# Substitutions in a three-helix contact surface against a YhcH/YjgK/YiaL family protein

## Starting design

The target is a YhcH/YjgK/YiaL family protein from Youngiibacter, and the sequence shown may be one domain of it. The binder is a minibinder of 88 residues. Every structure and every outcome described here is computed by a prediction model; no assay has measured any of it.

Target sequence: MIYDRLENIGNYPFEHPNLKKAVKYLIEEDILNHKEERFVIEEGELFVNLIENMQGRPEEKKYECHHDFVDIHITLEGLDYIRSTDESNLVVTTPYDREGDYLLGDCPGDEYAEAYIPRGCFALYLPKDAHMVNGTPKEPGRVRKFVMKVKVK

Starting design: SEAVLAMLDDEEGSFFLLRSIGFSRQDIIDLAEDGDIRELRKRLKRYLLQNGIKVNDDAEIRRYARRVNRNISRLIADHGEEVLYRLK

This is the structural model for those sequences.
């Protein structure tokens, strides 16, 4: 997984055409001030949804993993506590759903990275980057973010 | 957990649940208008599973989805669509 300031996303030399398009869009558009809640850059291939989640305790949440899509989560409001690990470290609890492009699982050990993703930062999850998001170790609040889906397979 | 299931109990909770599963305000208006809960059922099941809530019965998911639809339909009927833009 990659965590950085949104202003730095152009420093990542992605090769896949859809990732290049995603980076170009994020450089050229003022996405932090976008008013639309859903927009399609390329149908079925590159699109964005506004997500407004209640945070929960990390221990109560599942890790999610995708096989066909890259996720780019861009925090707009709140502080998104996340954990990420390789899919191979999961104990799968929901088998891969091809229609939804996801599986769910637990990471029972401590083999994970963790971060707080503030406004103006992104977290990028490659296929098989399992991620638990919208967490908090403290009082639950809300996280508002854009989730960009980028088809790479 | 119990906090996620509590969102099913009232109109504001149901609104925030729909936002948490990726429904835009226009999606919510469309849901209230046509009552088609198929997409809501799918996303709600995934959301409950993501939050560690056991979901073993499709009938239970349908009941939850219908409750959310009724709550949001009532909210819009009582206050008009513009209420969705005043809630945070």
């Amino acid at each position: 997984m990659i965590y950085d300031r949104l202003e730095n996303i152009g420093n990542y030399p992605f090769e896949h055409p859809n990732l290049k398009k995603a980076v170009k869009y994020l450089i050229e558009e003022d996405i932090l001030n976008h008013k639309e809640e859903r927009f399609v850059i390329e149908e079925g291939e590159l699109f964005v949804n506004l997500i407004e989640n209640m945070q929960g305790r990390p221990e109560e949440k599942k890790y999610e993993c995708h096989h066909d899509f890259v996720d780019i989560h861009i925090t707009l409001e709140g502080l998104d506590y996340i954990r990420s690990t390789d899919e191979s470290n999961l104990v799968v609890t929901t088998p891969y759903d091809r229609e939804g492009d996801y599986l769910l699982g637990d990471c029972p050990g401590d083999e994970y990275a963790e971060a707080y993703i503030p406004r103006g930062c992104f977290a990028l999850y490659l296929p098989k980057d399992a991620h638990m998001v919208n967490g908090t170790p403290k009082e639950p609040g809300r996280v508002r973010k854009f989730v960009m889906k980028v088809k790479v397979k | 957990s119990e906090a996620v299931l509590a969102m099913l109990d009232d109109e504001e909770g149901s609104f925030f649940l729909l936002r948490s599963i990726g429904f835009s305000r226009q999606d919510i208006i469309d849901l209230a208008e046509d009552g088609d809960i198929r997409e809501l059922r799918k996303r709600l099941k995934r959301y409950l599973l993501q939050n560690g809530i056991k979901v073993n019965d499709d009938a239970e998911i349908r009941r939850y989805a219908r409750r959310v639809n009724r709550n949001i339909s009532r909210l819009i009927a009582d206050h008009g669509e513009e209420v969705l833009y005043r809630l945070k």

The starting design meets the target mainly through helices 2, 3 and 4. On helix 2, binder Arg19 forms salt bridges with target Glu37 and Glu52. Its neighbour Ser20 pairs backbone to backbone with target Glu52 and packs against target Asn53. On helix 3, binder Arg25 bridges to target Glu37 and binder Asp27 to target Arg38. On helix 4, binder Lys42 and Arg46 form salt bridges with target Glu99 and Glu64, Arg46 also packs on target Tyr102, Gln50 bonds with target Lys62 and Glu64 while resting on Leu104, and Asn51 hydrogen-bonds to target Lys61. The site is therefore rich in charge, with a smaller apolar area around Tyr102 and Leu104.

## Lysine 88 to glutamine

This substitution changes the binder's last residue, in a loop at the C-terminus. The variant shows essentially unchanged predicted binding to the target, and the incumbent stays in place. Lys88 makes only slight contact with target Arg142. Gln88 hydrogen-bonds to that arginine through its own backbone. The substitution also removes a positive charge facing another positive charge, but neither change appears to count for much at this edge of the interface.

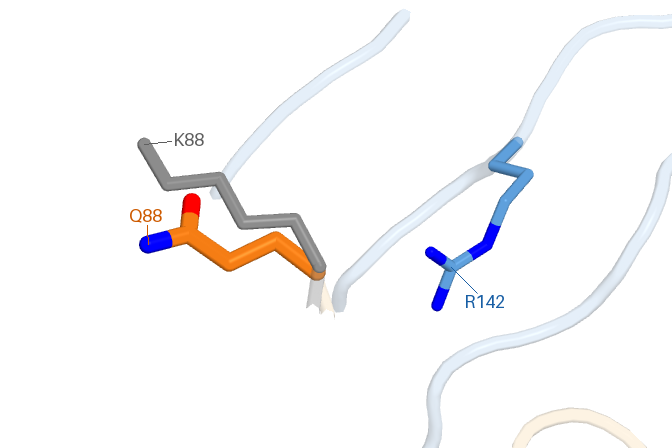
Close-up of lysine 88 to glutamine, with the old side chain in gray, the new one in orange and target Arg142 in blue. Each close-up shows one of several predicted models, with close polar atoms joined by dashes; a bond that most other predictions lack is treated as absent in the text.

## Serine 20 to threonine

Residue 20 lies on helix 2, against the target strand that carries Glu52 and Asn53. Scored against the incumbent, the variant is judged the worse predicted binder, and it is not carried forward. Ser20 pairs with Glu52 through the backbone, bonds to that residue's backbone through its side chain, and reaches Asn53 with a further backbone hydrogen bond. Thr20 keeps all of this except the bond to Asn53. Threonine is bulkier than serine, so crowding at this close contact is a possible reason.

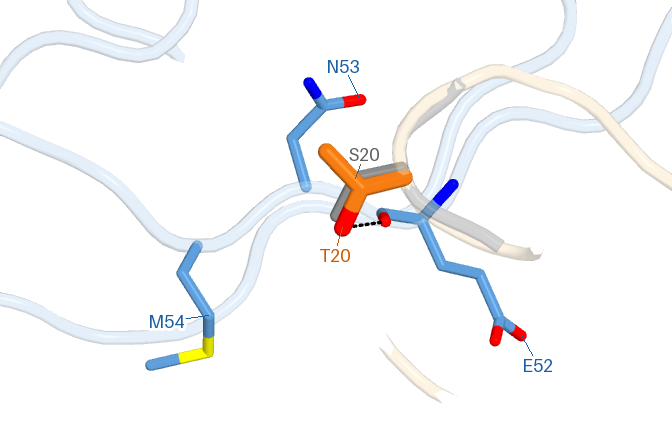
Close-up of serine 20 to threonine, with target Glu52, Asn53 and Met54 drawn.

## Arginine 46 to alanine with lysine 88 to valine

One substitution is in the middle of helix 4, the other at the C-terminal end. With both in place, interaction with the target is predicted to be strongly disfavoured, and the incumbent is kept. Arg46 holds a salt bridge with target Glu64 and packs on target Tyr102, while Lys88 only grazes Arg142. For the variant, the model finds no binding arrangement it can trust. Alanine has neither the charge nor the length to replace Arg46, which probably contributes, though the pair does not separate the two effects.

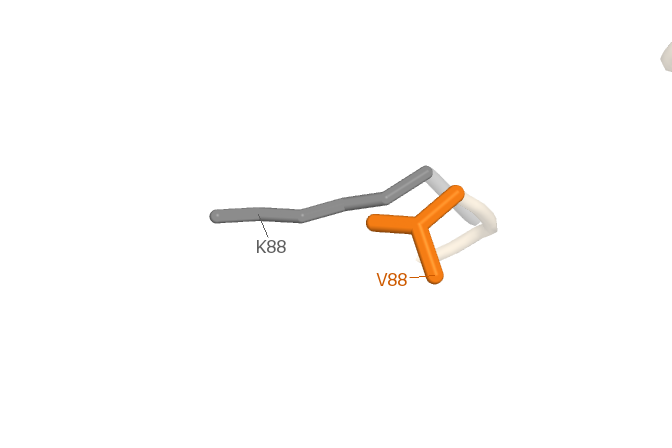
Close-up of lysine 88 to valine, with the variant laid onto the earlier design's pose and no target residue near enough to be drawn.

## Arginine 19 to serine with aspartate 27 to glutamate

These positions sit on helices 2 and 3, and both carry salt bridges in the incumbent. The variant shows reduced predicted binding to the target and is set aside. Arg19 bridges target Glu37 and Glu52; Ser19 has only faint contact with Leu50, Ile51 and Glu52. Asp27 bridges target Arg38, whereas Glu27, with the same charge on a longer side chain, merely brushes it. The loss of charge pairing offers a likely reason, but the share of each substitution is unknown.

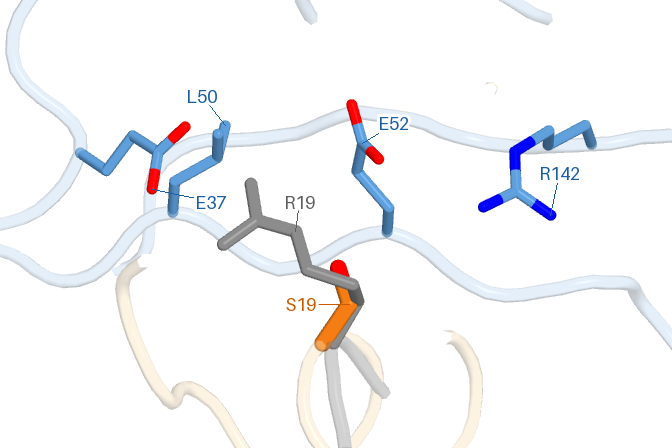
Close-up of arginine 19 to serine, with target Glu37, Leu50, Glu52 and Arg142 drawn.

## Arginine 25 to glutamine

Residue 25 is on helix 3, facing target Glu37. Scored against the incumbent, this variant is judged worse in predicted binding, and the arginine remains. Arg25 meets Glu37 in two ways, with a hydrogen bond from its backbone and a salt bridge from its side chain. Gln25 retains the backbone bond and loses the salt bridge. Glutamine is polar but uncharged, so the missing attraction to an acidic residue probably accounts for the drop.

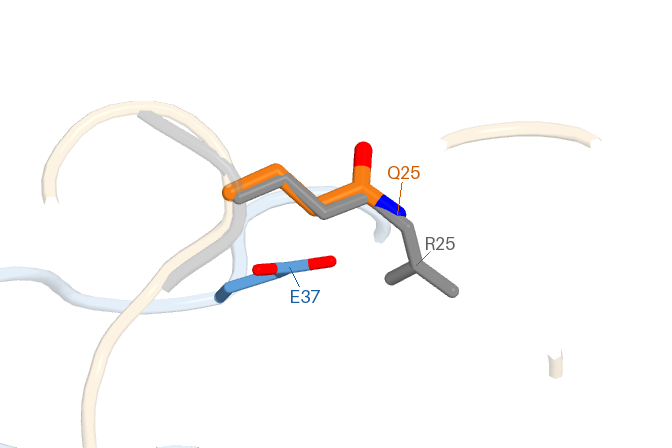
Close-up of arginine 25 to glutamine, with target Glu37 drawn.

## Serine 20 to alanine with isoleucine 21 to methionine

Both substitutions fall on helix 2, the first at a direct contact and the second beside it. With them, interaction with the target is predicted to be favoured over the incumbent, and this variant becomes the new incumbent. Ala20 keeps the paired backbone bonds with target Glu52 and the packing on Asn53, but gives up the other hydrogen bonds of Ser20. Ile21 has no steady contact, while Met21 lightly touches target Ile51. The small alanine may sit more easily against the strand, although the pair leaves credit undivided.

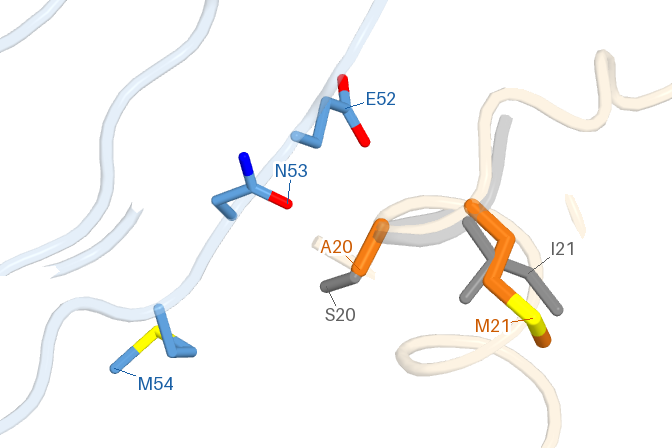
Close-up of serine 20 to alanine and isoleucine 21 to methionine, with target Glu52, Asn53 and Met54 drawn.

## Glutamate 33 to arginine

Residue 33 lies on helix 3, away from the target, and the substitution reverses its charge. The variant shows improved predicted binding to the target and takes over as the incumbent, carrying Ala20, Met21 and Arg33. Neither Glu33 nor Arg33 has a steady contact with the target. The one recorded difference is elsewhere and is a loss: binder Arg25 no longer packs on target Glu37, though its salt bridge there remains. The contacts do not explain the gain.

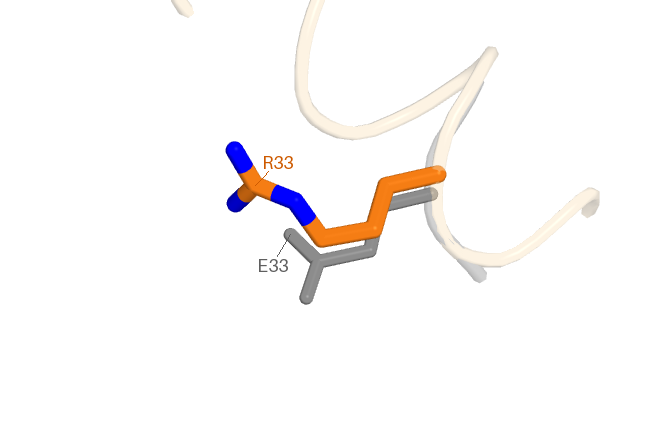
Close-up of glutamate 33 to arginine, with no target residue near enough to be drawn.

## Alanine 20 to asparagine with serine 24 to asparagine

This variant places asparagine at residue 20 on helix 2 and at residue 24 in the loop that follows. Scored against the incumbent, it is judged far worse in predicted binding, and it is dropped. Asn20 loses the backbone pairing with target Glu52, keeping a backbone bond to Asn53 and packing there. Asn24 packs on target Glu37, where Ser24 made only light contact with Glu37 and Arg38. The larger, polar side chain at residue 20 may disturb the close fit to the strand, but the two substitutions are not tested apart.

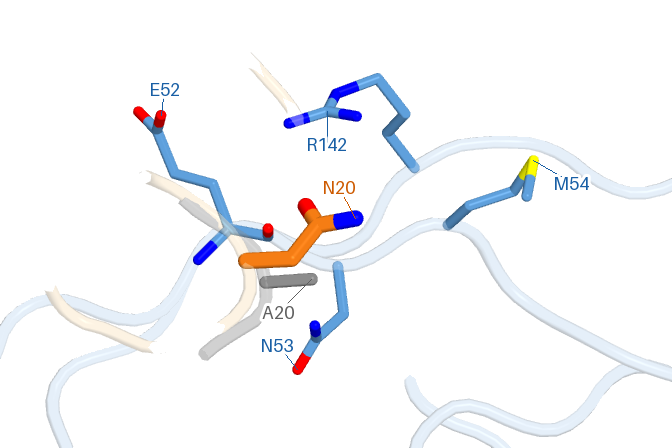
Close-up of alanine 20 to asparagine, with target Glu52, Asn53, Met54 and Arg142 drawn.

## Aspartate 9 to asparagine

Residue 9 is on helix 1, outside the interface. Under this variant, interaction with the target is predicted to be unaffected, and the incumbent stays. Neither the charged aspartate nor the neutral asparagine has a steady contact with the target. Removing one negative charge this far from the site seems to matter little.

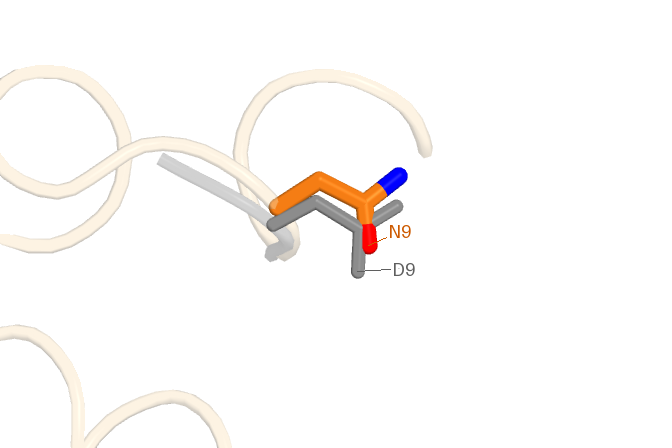
Close-up of aspartate 9 to asparagine, with no target residue near enough to be drawn.

## Asparagine 69 to leucine with lysine 88 to arginine

Residue 69 is on helix 5, and residue 88 is the C-terminal loop position near target Arg142. The variant shows about the same predicted binding as the incumbent, which is retained. Residue 69 has no steady target contact as asparagine or as leucine. Arg88 gains a backbone hydrogen bond to Arg142, where Lys88 had only slight contact. The positive charge is preserved, and the added bond brings no visible benefit.

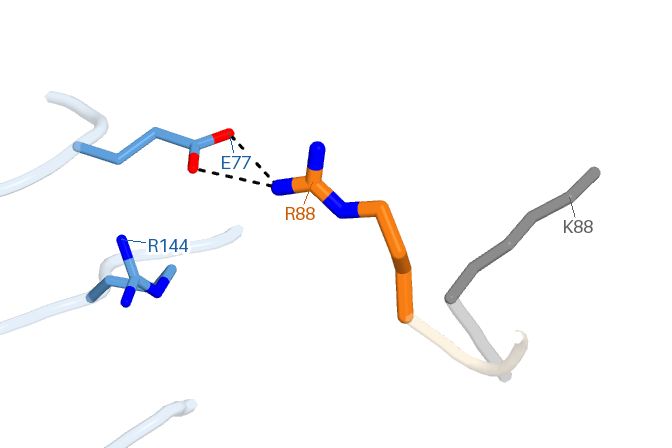
Close-up of lysine 88 to arginine, with target Glu77 and Arg144 drawn.

## Leucine 49 to isoleucine

Residue 49 is on helix 4, near the apolar part of the site. Scored against the incumbent, the variant is judged a far worse predicted binder, and leucine is kept. Leu49 lightly touches target Lys62, Thr94, Tyr102 and Leu104. Ile49 packs more firmly on Leu104, and binder Gly52 gains paired backbone bonds with target Glu60. On contacts alone this looks like a gain, so they do not explain the large loss.

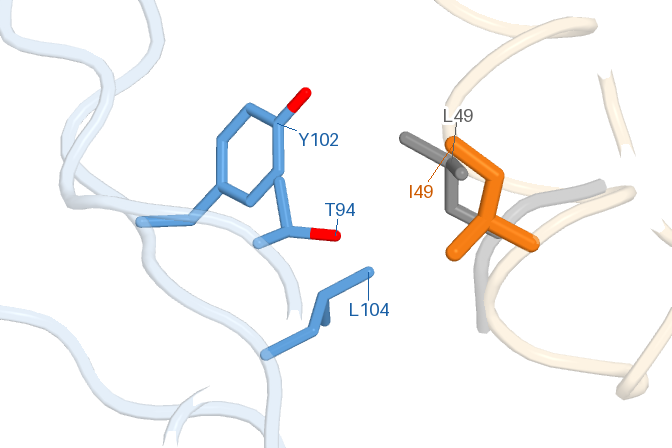
Close-up of leucine 49 to isoleucine, with target Thr94, Tyr102 and Leu104 drawn.

## Arginine 25 to glutamate with asparagine 51 to isoleucine

The first substitution reverses a charge on helix 3; the second replaces a polar residue on helix 4 with an apolar one. With both, interaction with the target is predicted to be strongly disfavoured, and the incumbent holds. Arg25 bridges target Glu37 and Asn51 hydrogen-bonds to target Lys61. In the variant, neither position has a reliably predicted place. Glu25 would set negative against negative at Glu37, a likely source of trouble, though the loss of Asn51 may also contribute.

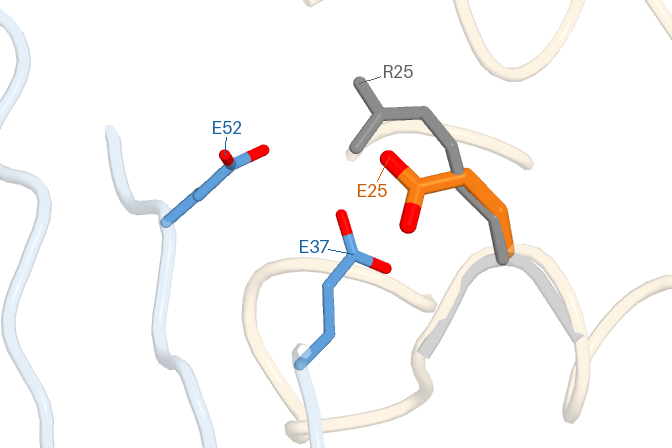
Close-up of arginine 25 to glutamate, with the variant laid onto the earlier design's pose and target Glu37 and Glu52 drawn.

## Lysine 88 to tyrosine

This substitution puts a large aromatic side chain at the C-terminal residue. The variant shows greatly reduced predicted binding to the target and is not adopted. Lys88 has only slight contact with target Arg142, yet with Tyr88 the model no longer settles on a dependable complex. So small a contact does not explain so large a loss.

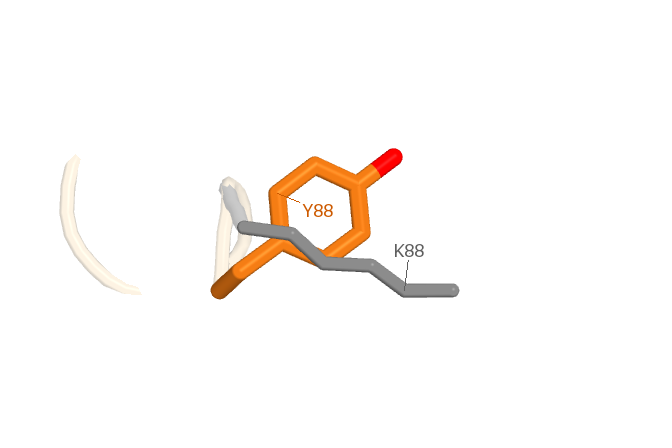
Close-up of lysine 88 to tyrosine, with the variant laid onto the earlier design's pose and no target residue near enough to be drawn.

## Glutamine 50 to arginine

Residue 50 is on helix 4, among target Lys62, Glu64 and Leu104. Scored against the incumbent, the variant is judged far worse in predicted binding, and glutamine stays. Gln50 shares paired backbone bonds with Lys62, hydrogen-bonds to Glu64 and packs on Leu104. With Arg50, no trustworthy arrangement is predicted. Arginine is larger and positively charged, and a second positive charge beside Lys62 may be unwelcome despite Glu64 nearby.

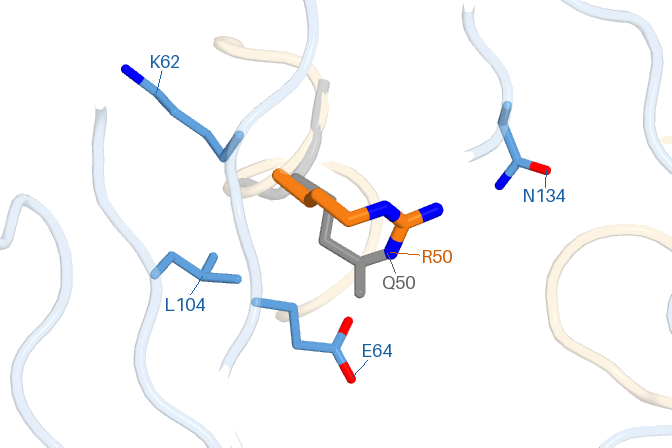
Close-up of glutamine 50 to arginine, with the variant laid onto the earlier design's pose and target Lys62, Glu64, Leu104 and Asn134 drawn.

## Arginine 46 to lysine with leucine 49 to arginine

Both substitutions are on helix 4, one turn apart. With them, interaction with the target is predicted to be strongly disfavoured, and the incumbent is unchanged. Arg46 bridges target Glu64 and packs on Tyr102, although target Lys149 is a like charge close by; Leu49 adds light contacts around Leu104. In the variant the binder adopts a different pose, and neither Lys46 nor Arg49 has a steady contact. Placing a charge where an apolar residue sat is a plausible cause, but the pair does not isolate it.

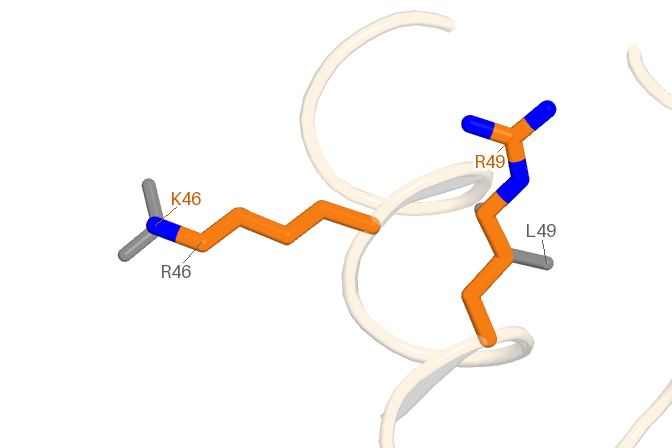
Close-up of arginine 46 to lysine and leucine 49 to arginine, with the old binder laid onto the new pose and no target residue near enough to be drawn.

## Overall best design

The best design is the incumbent carrying serine 20 to alanine, isoleucine 21 to methionine and glutamate 33 to arginine. It is predicted to bind better than the starting design, and its modelled interface is confident. The main salt bridges of helices 2, 3 and 4 are all present, and binder Tyr47 hydrogen-bonds to target Asn53.

Best design: SEAVLAMLDDEEGSFFLLRAMGFSRQDIIDLARDGDIRELRKRLKRYLLQNGIKVNDDAEIRRYARRVNRNISRLIADHGEEVLYRLK

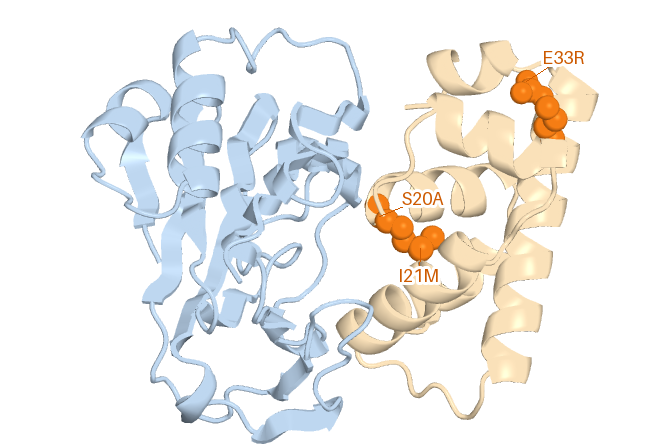
The whole final complex, with the target in pale blue, the binder in pale orange and the side chains that differ from the start as orange spheres.

## What this target wants from a binder

The predictions favor positive side chains opposite the target's acidic residues. Arginine 25, facing Glu37, has the clearest support: neutral glutamine alone weakens the predicted binding, and glutamate fails in a paired variant. Arginine 19, facing Glu37 and Glu52, and arginine 46, facing Glu64, look similarly valuable, but they were replaced only alongside other residues.

Residue 20 appears to need a small side chain against Glu52 and Asn53. Threonine alone does worse than serine, alanine does better together with methionine 21, and asparagine does badly together with asparagine 24. The backbone pairing with Glu52 seems worth protecting.

On helix 4, glutamine 50 and leucine 49 are best left alone. Arginine at 50 and isoleucine at 49 each cost a great deal by themselves, the latter despite seemingly good contacts. At the C-terminal residue, lysine, glutamine and arginine are about equal, while tyrosine is strongly disfavoured and valine appears only in a failed pair. Arginine 33 helps without touching the target, so positions outside the interface merit testing too, even when contacts cannot say why.